Researcher: The target is a bacterial DUF2185 domain-containing protein.

Target sequence: MAISNWVFSDEPNVMVITTRNIINNINPILSVWHDEEDRMWQFLDGTDVNEEDAMIVSLEKIVDIDNSVEEVSNLPLGWVAWREQKGSAWREQKGSAWKKQRG

Starting nanobody: DVQLVESGGGLVQPGGSLRLSCAASGFTFSTYIMGWFRQAPGKEREFIGAITGSGRFRFYAISEKGRFTISRDNSKNTLYLQMNSLRPEDTAVYYCAKLSKRYIDPESFYDYWGQGTLVTVSS

Co-folded model of the target and the binder:
């Protein structure tokens, strides 16, 4: 019996990056980044992100919006996980290989 | 010991520009969100904006639309604030701040501050 269902090694209140459209339930989470330089998680909708759309929220807020991100809770630093649509399986690769394919 | 040292303040005419610097030491600069704040005489400290450790994402207070730009150079352990189109209401002491943790916690959000640099906007 689990007392806690928290699967990330980072604490629920850690700061993560997302977008206004994800928080407002306009777009789904389609990519997850674990940034190597600053160690932040980023939860993005696969579109180009500009500074006006980016938001900082708690990791637990993201899990509340879409708990399928738990499937990539072990994503290594410097890696990205992505999927074509909500409900599809996640694919993972090093973020350096992704650089020109942000979508 | 964490140290943050702001510089670049001074007297400037309305409509002018100023670039502030914040030299950081005593911690791994590139892993922390850094912020700029200001405090005008008799007023509460005001958030200006923040930048992620990598510099990839920047966040600004709504009132600062387009006039201020935060940047950082992690190879020089330096945070910058470019201020354009300055107004008399921008007169304040400007502080850089380091977030103590990567957590959302109002009481421990900003644990180290510089001594500040004074910006005076007056004709």
């Amino acid at each position: 019996m689990a007392i806690s269902n928290w699967v990330f090694s980072d604490e629920p209140n850690v700061m993560v990056i997302t977008t206004r459209n994800i928080i407002n339930n306009i777009n789904p989470i389609l990519s997850v980044w674990h940034d190597e330089e600053d160690r932040m998680w980023q939860f993005l909708d696969g579109t180009d992100v500009n500074e006006e759309d980016a938001m900082i929220v708690s990791l637990e807020k993201i899990v509340d919006i879409d708990n399928s991100v738990e499937e990539v809770s072990n994503l290594p630093l410097g890696w990205v996980a992505w999927r074509e649509q909500k409900g599809s399986a996640w694919r993972e690769q090093k973020g350096s290989a992704w650089k020109k394919q942000r979508g | 010991d964490v140290q943050l040292v702001e510089s670049g303040g001074g007297l400037v005419q309305p409509g002018g520009s100023l670039r502030l610097s914040c030299a950081a030491s005593g911690f791994t600069f590139s892993t922390y969100i850094m912020g700029w704040f200001r405090q005008a005489p008799g007023k509460e400290r005001e958030f200006i904006g923040a930048i992620t450790g990598s510099g990839r994402f920047r966040f600004y207070a709504i009132s600062e639309k387009g006039r201020f730009t935060i940047s950082r150079d992690n190879s020089k352990n330096t945070l910058y604030l470019q201020m354009n189109s300055l107004r008399p209401e921008d007169t304040a002491v400007y502080y850089c701040a380091k977030l103590s943790k990567r957590y959302i916690d109002p009481e421990s959000f900003y644990d180290y501050w510089g001594q500040g640099t004074l910006v005076t906007v007056s004709s």

All structures and effects discussed here are computed predictions, with no experimental measurement behind them.

What does I33→V in the binder's CDR1 do?

Modeller: Predicted affinity is lower. I33 rests against target M40, and valine, one carbon shorter, may not reach as well. The mutant cannot be placed reliably, so that is an inference. The starting design remains the parent.

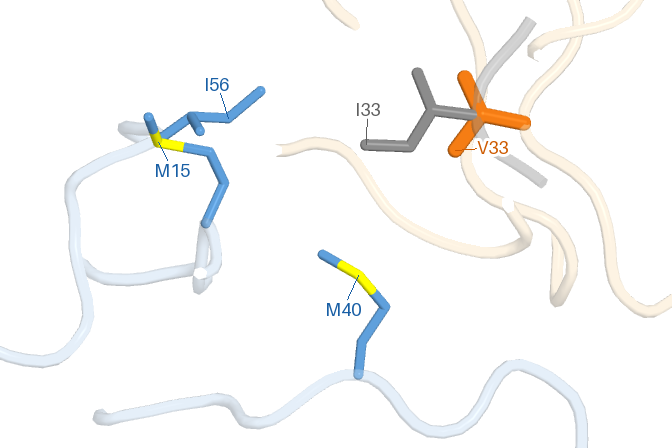
I33→V, with the old side chain gray, the new one orange, and target M15, M40 and I56 blue. Throughout, dashed lines are the polar contacts of just the one model drawn; only those that persist from model to model count as bonds in the text.

Researcher: And G53→A, in CDR2?

Modeller: The modelled interaction gets much weaker. G53 only grazes target D38, and the alanine mutant has no dependable pose. A methyl group may crowd this spot, or the loop may need glycine's backbone freedom.

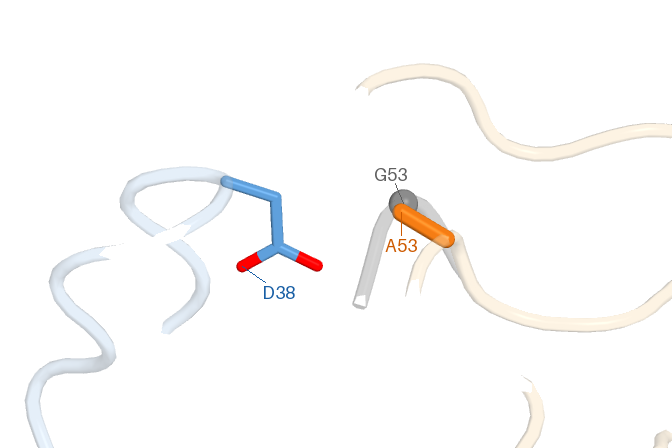
G53→A beside target D38.

Researcher: What about F59→L in the same loop?

Modeller: It is predicted to weaken binding greatly. F59 covers a hydrophobic patch of target I17, A54, M55 and I56. Leucine's contacts are uncertain, but it probably cannot replace the ring's broad, flat surface.

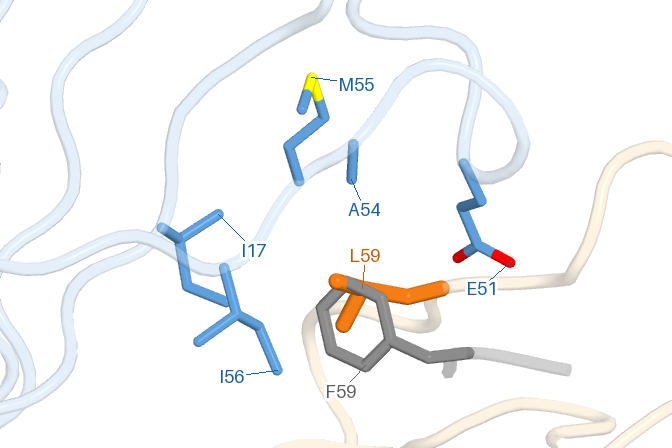
F59→L with target I17, E51, A54, M55 and I56.

Researcher: How does S54→E in CDR2 fare?

Modeller: Predicted affinity is far lower. S54 touches target E37 and hydrogen-bonds to D38, including through the backbone. No clear pose emerges, but glutamate would bring a longer, negative side chain to two acidic residues, which likely repel it.

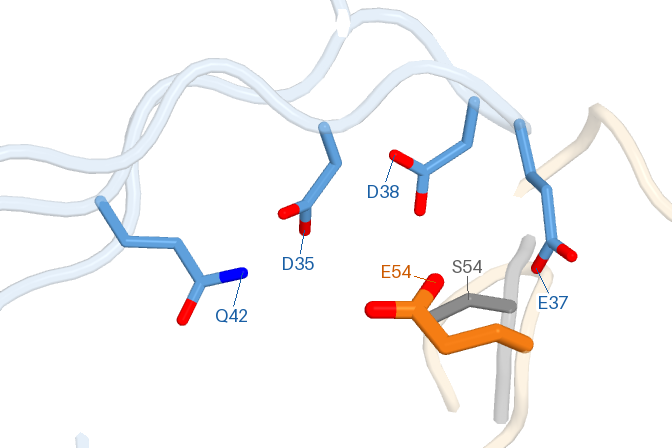
S54→E among target D35, E37, D38 and Q42.

Researcher: What happens with Y103→S in CDR3?

Modeller: The modelled interaction gets weaker. Y103 lies along target E11, N13 and V14. Serine presumably gives up much of that packing, though the mutant's placement is unresolved.

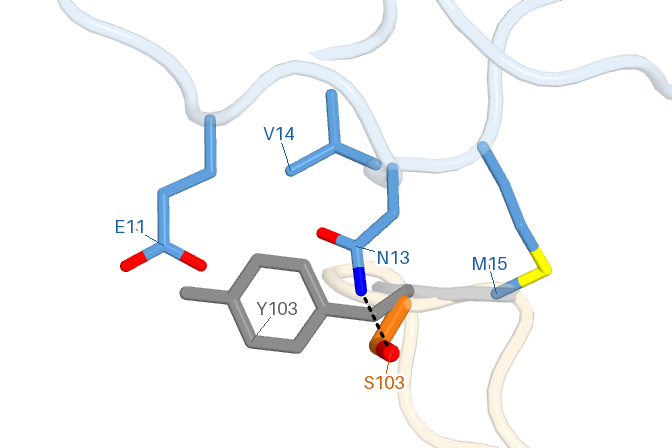
Y103→S near target E11, N13, V14 and M15.

Researcher: And S54→Y?

Modeller: This edit is predicted to weaken binding sharply, and leaves no trustworthy pose. Tyrosine is neutral, so charge cannot explain both S54 mutants. Serine's small size and short-reach hydrogen bonding to target D38 seem to matter.

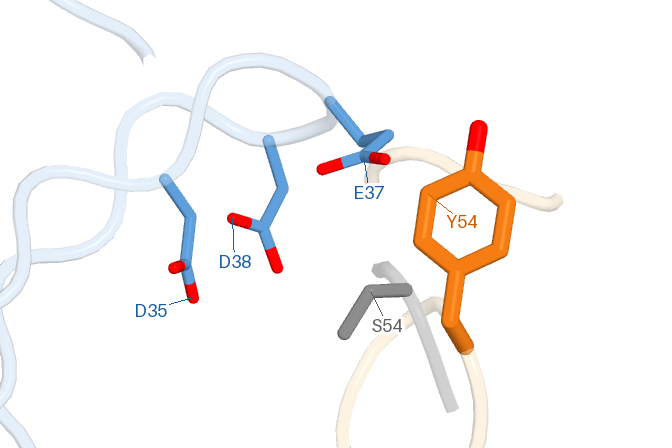
S54→Y beside target D35, E37 and D38.

Researcher: What does F59→Y do?

Modeller: Predicted affinity is much lower. The ring remains, but its added hydroxyl may be hard to fit or bury against target I17, A54, M55 and I56. Without a reliable pose, that stays tentative.

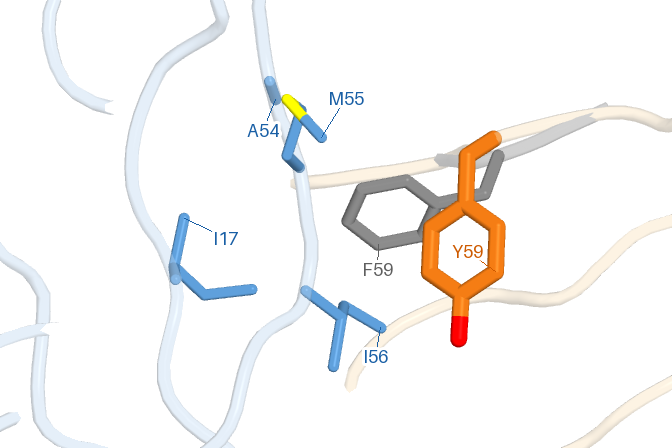
F59→Y overlaid on the parent's pose, with target I17, A54, M55 and I56.

Researcher: And F59→G?

Modeller: The modelled interaction gets far weaker, with no settled arrangement. Glycine removes the whole side chain, probably leaving the target's hydrophobic patch uncovered and loosening the binder's backbone.

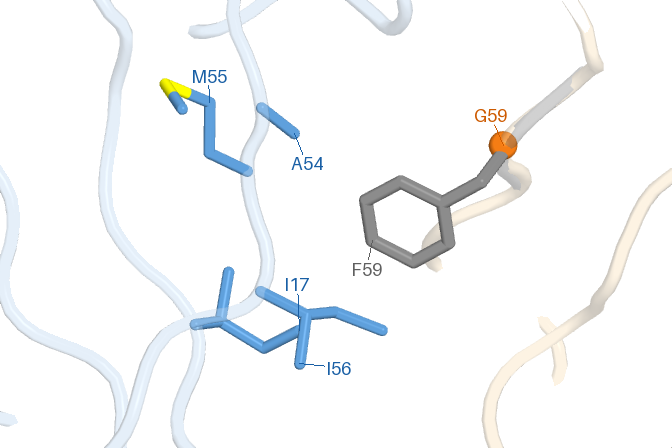
F59→G superimposed on the parent's pose, beside target I17, A54, M55 and I56.

Researcher: How about T52→H in CDR2?

Modeller: It is predicted to weaken binding. T52 sits against target M40, where a bulkier imidazole ring may fit poorly. The histidine's own contacts cannot be assigned with confidence.

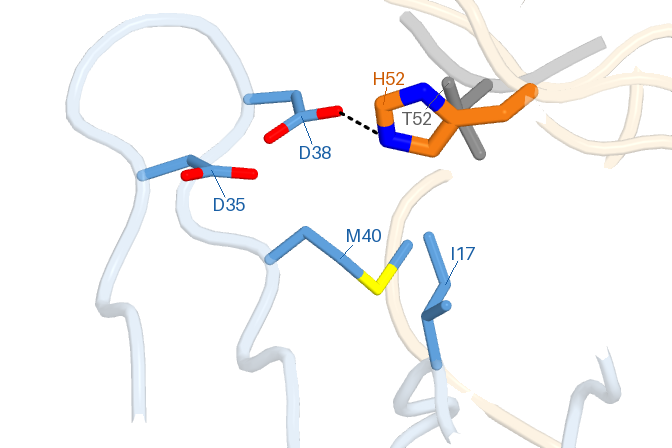
T52→H with target I17, D35, D38 and M40.

Researcher: What comes of G53→D?

Modeller: Predicted affinity is far lower, and the pose is uncertain. Aspartate could repel target D38, but the alanine result suggests that simply adding a side chain is costly. The parent is still the starting design.

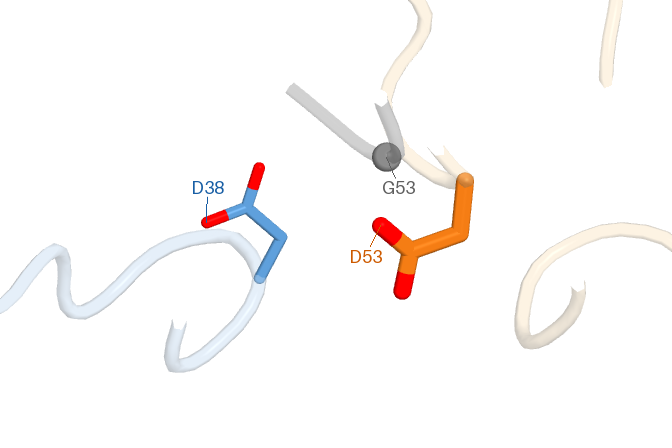
G53→D next to target D38.

Researcher: What about R102→L in CDR3?

Modeller: The modelled interaction gets much stronger, and this mutant becomes the parent. R102 makes a backbone-to-backbone hydrogen bond with target M15, but holds its positive charge near target R39. Leucine instead nestles against target N13 and V14, and removing the repulsion plausibly helps.

The neighbouring contacts shift too. Binder K101 takes over the backbone bond to target M15. Binder Y103 trades its packing against target E11, N13 and V14 for a backbone bond to N13. This suggests that CDR3 slides by a residue along the target. In CDR2, F57 gains contact with target V49.

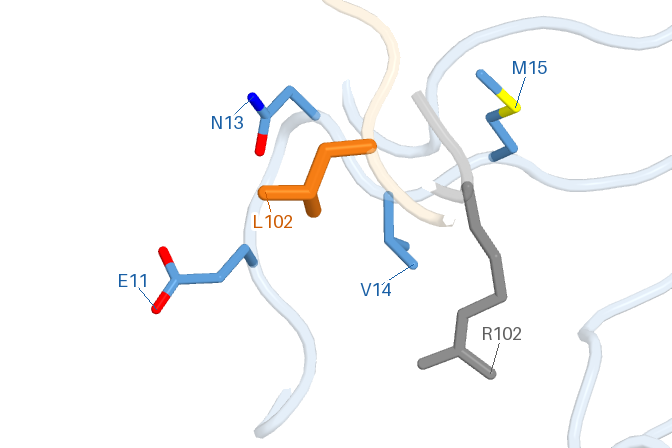
R102→L, with the earlier binder overlaid on the mutant's pose, near target E11, N13, V14 and M15.

Researcher: And K101→W, next door?

Modeller: Predicted affinity is much lower. K101 bonds to target M15 through its backbone, which tryptophan could also do, so that contact alone does not explain the result. The bulky ring may disturb the loop, but there is no dependable pose to show it.

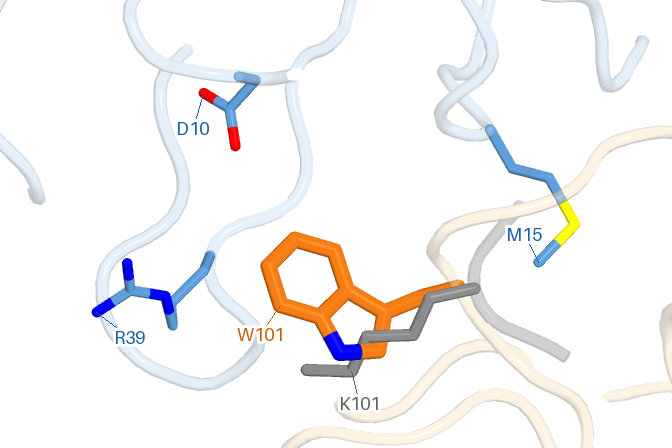
K101→W with target D10, M15 and R39.

Researcher: How does G53→Y fare?

Modeller: It is predicted to weaken binding greatly. In this parent, the G53 backbone hydrogen-bonds to target D38. Tyrosine's placement is unclear, but small, acidic and aromatic replacements all point to a need for glycine's size or flexibility.

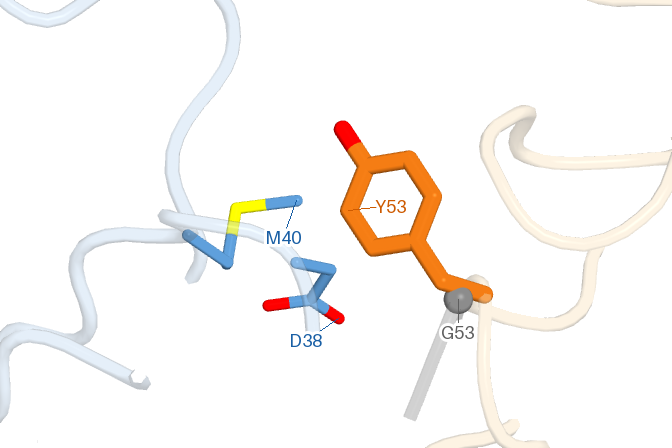
G53→Y beside target D38 and M40.

Researcher: What does F57→I in CDR2 do?

Modeller: The modelled interaction gets far weaker. F57 spans target I17, Q42, L44, V49 and A54, a mostly hydrophobic surface. The mutant has no reliable pose, but the smaller, branched isoleucine probably covers less of it.

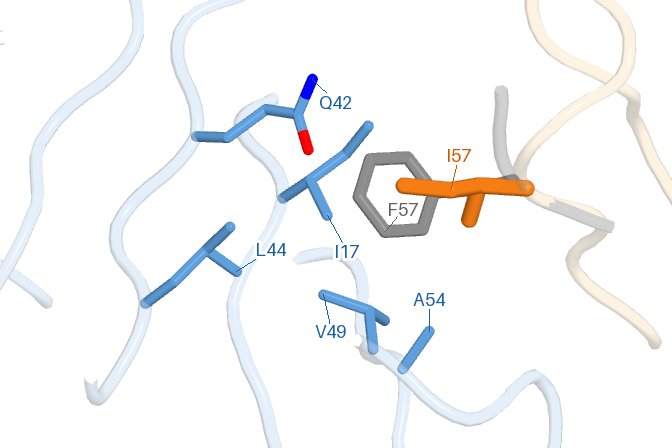
F57→I among target I17, Q42, L44, V49 and A54.

Researcher: And L99→S in CDR3?

Modeller: Predicted affinity is higher, so the parent now carries R102→L + L99→S. L99 presses against target M15, whereas serine only brushes it. Elsewhere, binder T31 gains contact with target R39, and binder F109 with target I56. The smaller residue may let the loops settle closer, since its own contact does not explain the gain.

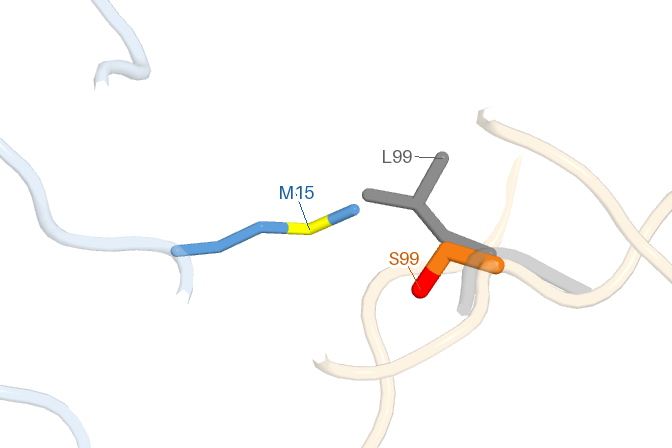
L99→S next to target M15.

Researcher: What does F57→I do on this parent?

Modeller: It is predicted to weaken binding, though by less than before. Isoleucine keeps contact with target I17 and V49 but loses Q42 and A54. Binder R56 exchanges its hydrogen bond to target Q42 for a salt bridge with D35. Binder R58 gains packing against target E51, while binder K65 loses its salt bridge with target E52. The gains apparently do not offset the losses.

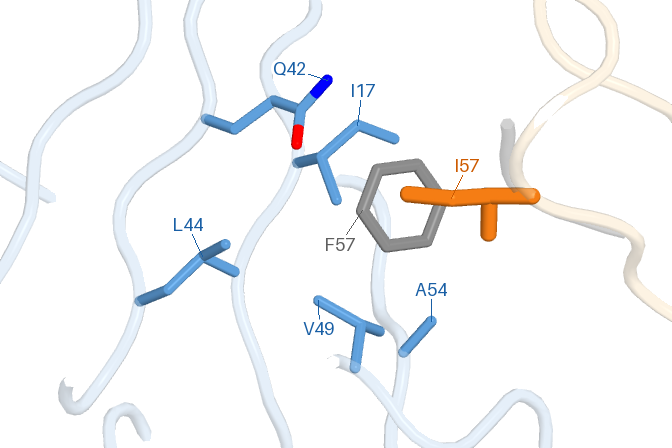
F57→I in the S99 background, with target I17, Q42, L44, V49 and A54.

Researcher: And F59→W?

Modeller: The modelled interaction gets weaker, so the parent stays. F59 touches target A54, M55 and I56, and tryptophan retains only I56. Binder R58 gains packing against target E51, but binder F57 loses target A54. The larger ring seems to fit less well and to disturb its neighbour.

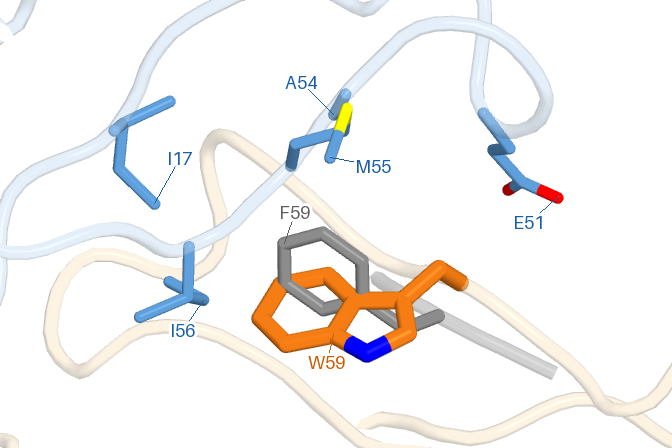
F59→W with target I17, E51, A54, M55 and I56.

Researcher: Which design is best overall?

Modeller: R102→L + L99→S. Its predicted affinity is far higher than the starting design's, and its interface is modelled with moderate confidence.

Final sequence: DVQLVESGGGLVQPGGSLRLSCAASGFTFSTYIMGWFRQAPGKEREFIGAITGSGRFRFYAISEKGRFTISRDNSKNTLYLQMNSLRPEDTAVYYCAKSSKLYIDPESFYDYWGQGTLVTVSS

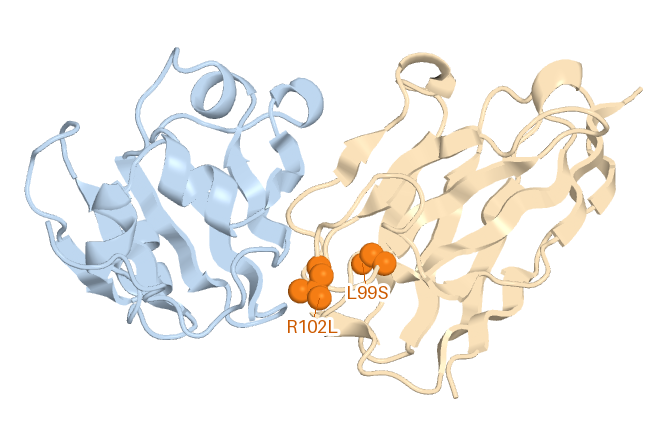
The final complex, with the target pale blue, the binder pale orange, and binder S99 and L102 side chains as orange spheres.

Researcher: What does this target want from a binder?

Modeller: In CDR2, the predictions favor phenylalanine at 57 and 59, covering the target's hydrophobic surface around I17, V49, A54, M55 and I56. At 59, smaller, larger and more polar replacements all fare worse. Beside acidic target E37 and D38, they favor glycine at 53 and serine at 54, with no added bulk or negative charge. Binder I33 and T52 are also preferred to the alternatives tried. Polar contacts complete this face: binder R56 with target Q42, and binder R58 and K65 with target E51 and E52.

In CDR3, the predictions favor backbone pairing of binder 101 and 103 with target M15 and N13, and avoiding tryptophan at 101. The binder's Y103 and F109 rings both lie against target M15 and I56 in the final design. Position 99 does better with small serine than with leucine, and 102 with neutral, hydrophobic leucine than with an arginine whose charge sits near target R39.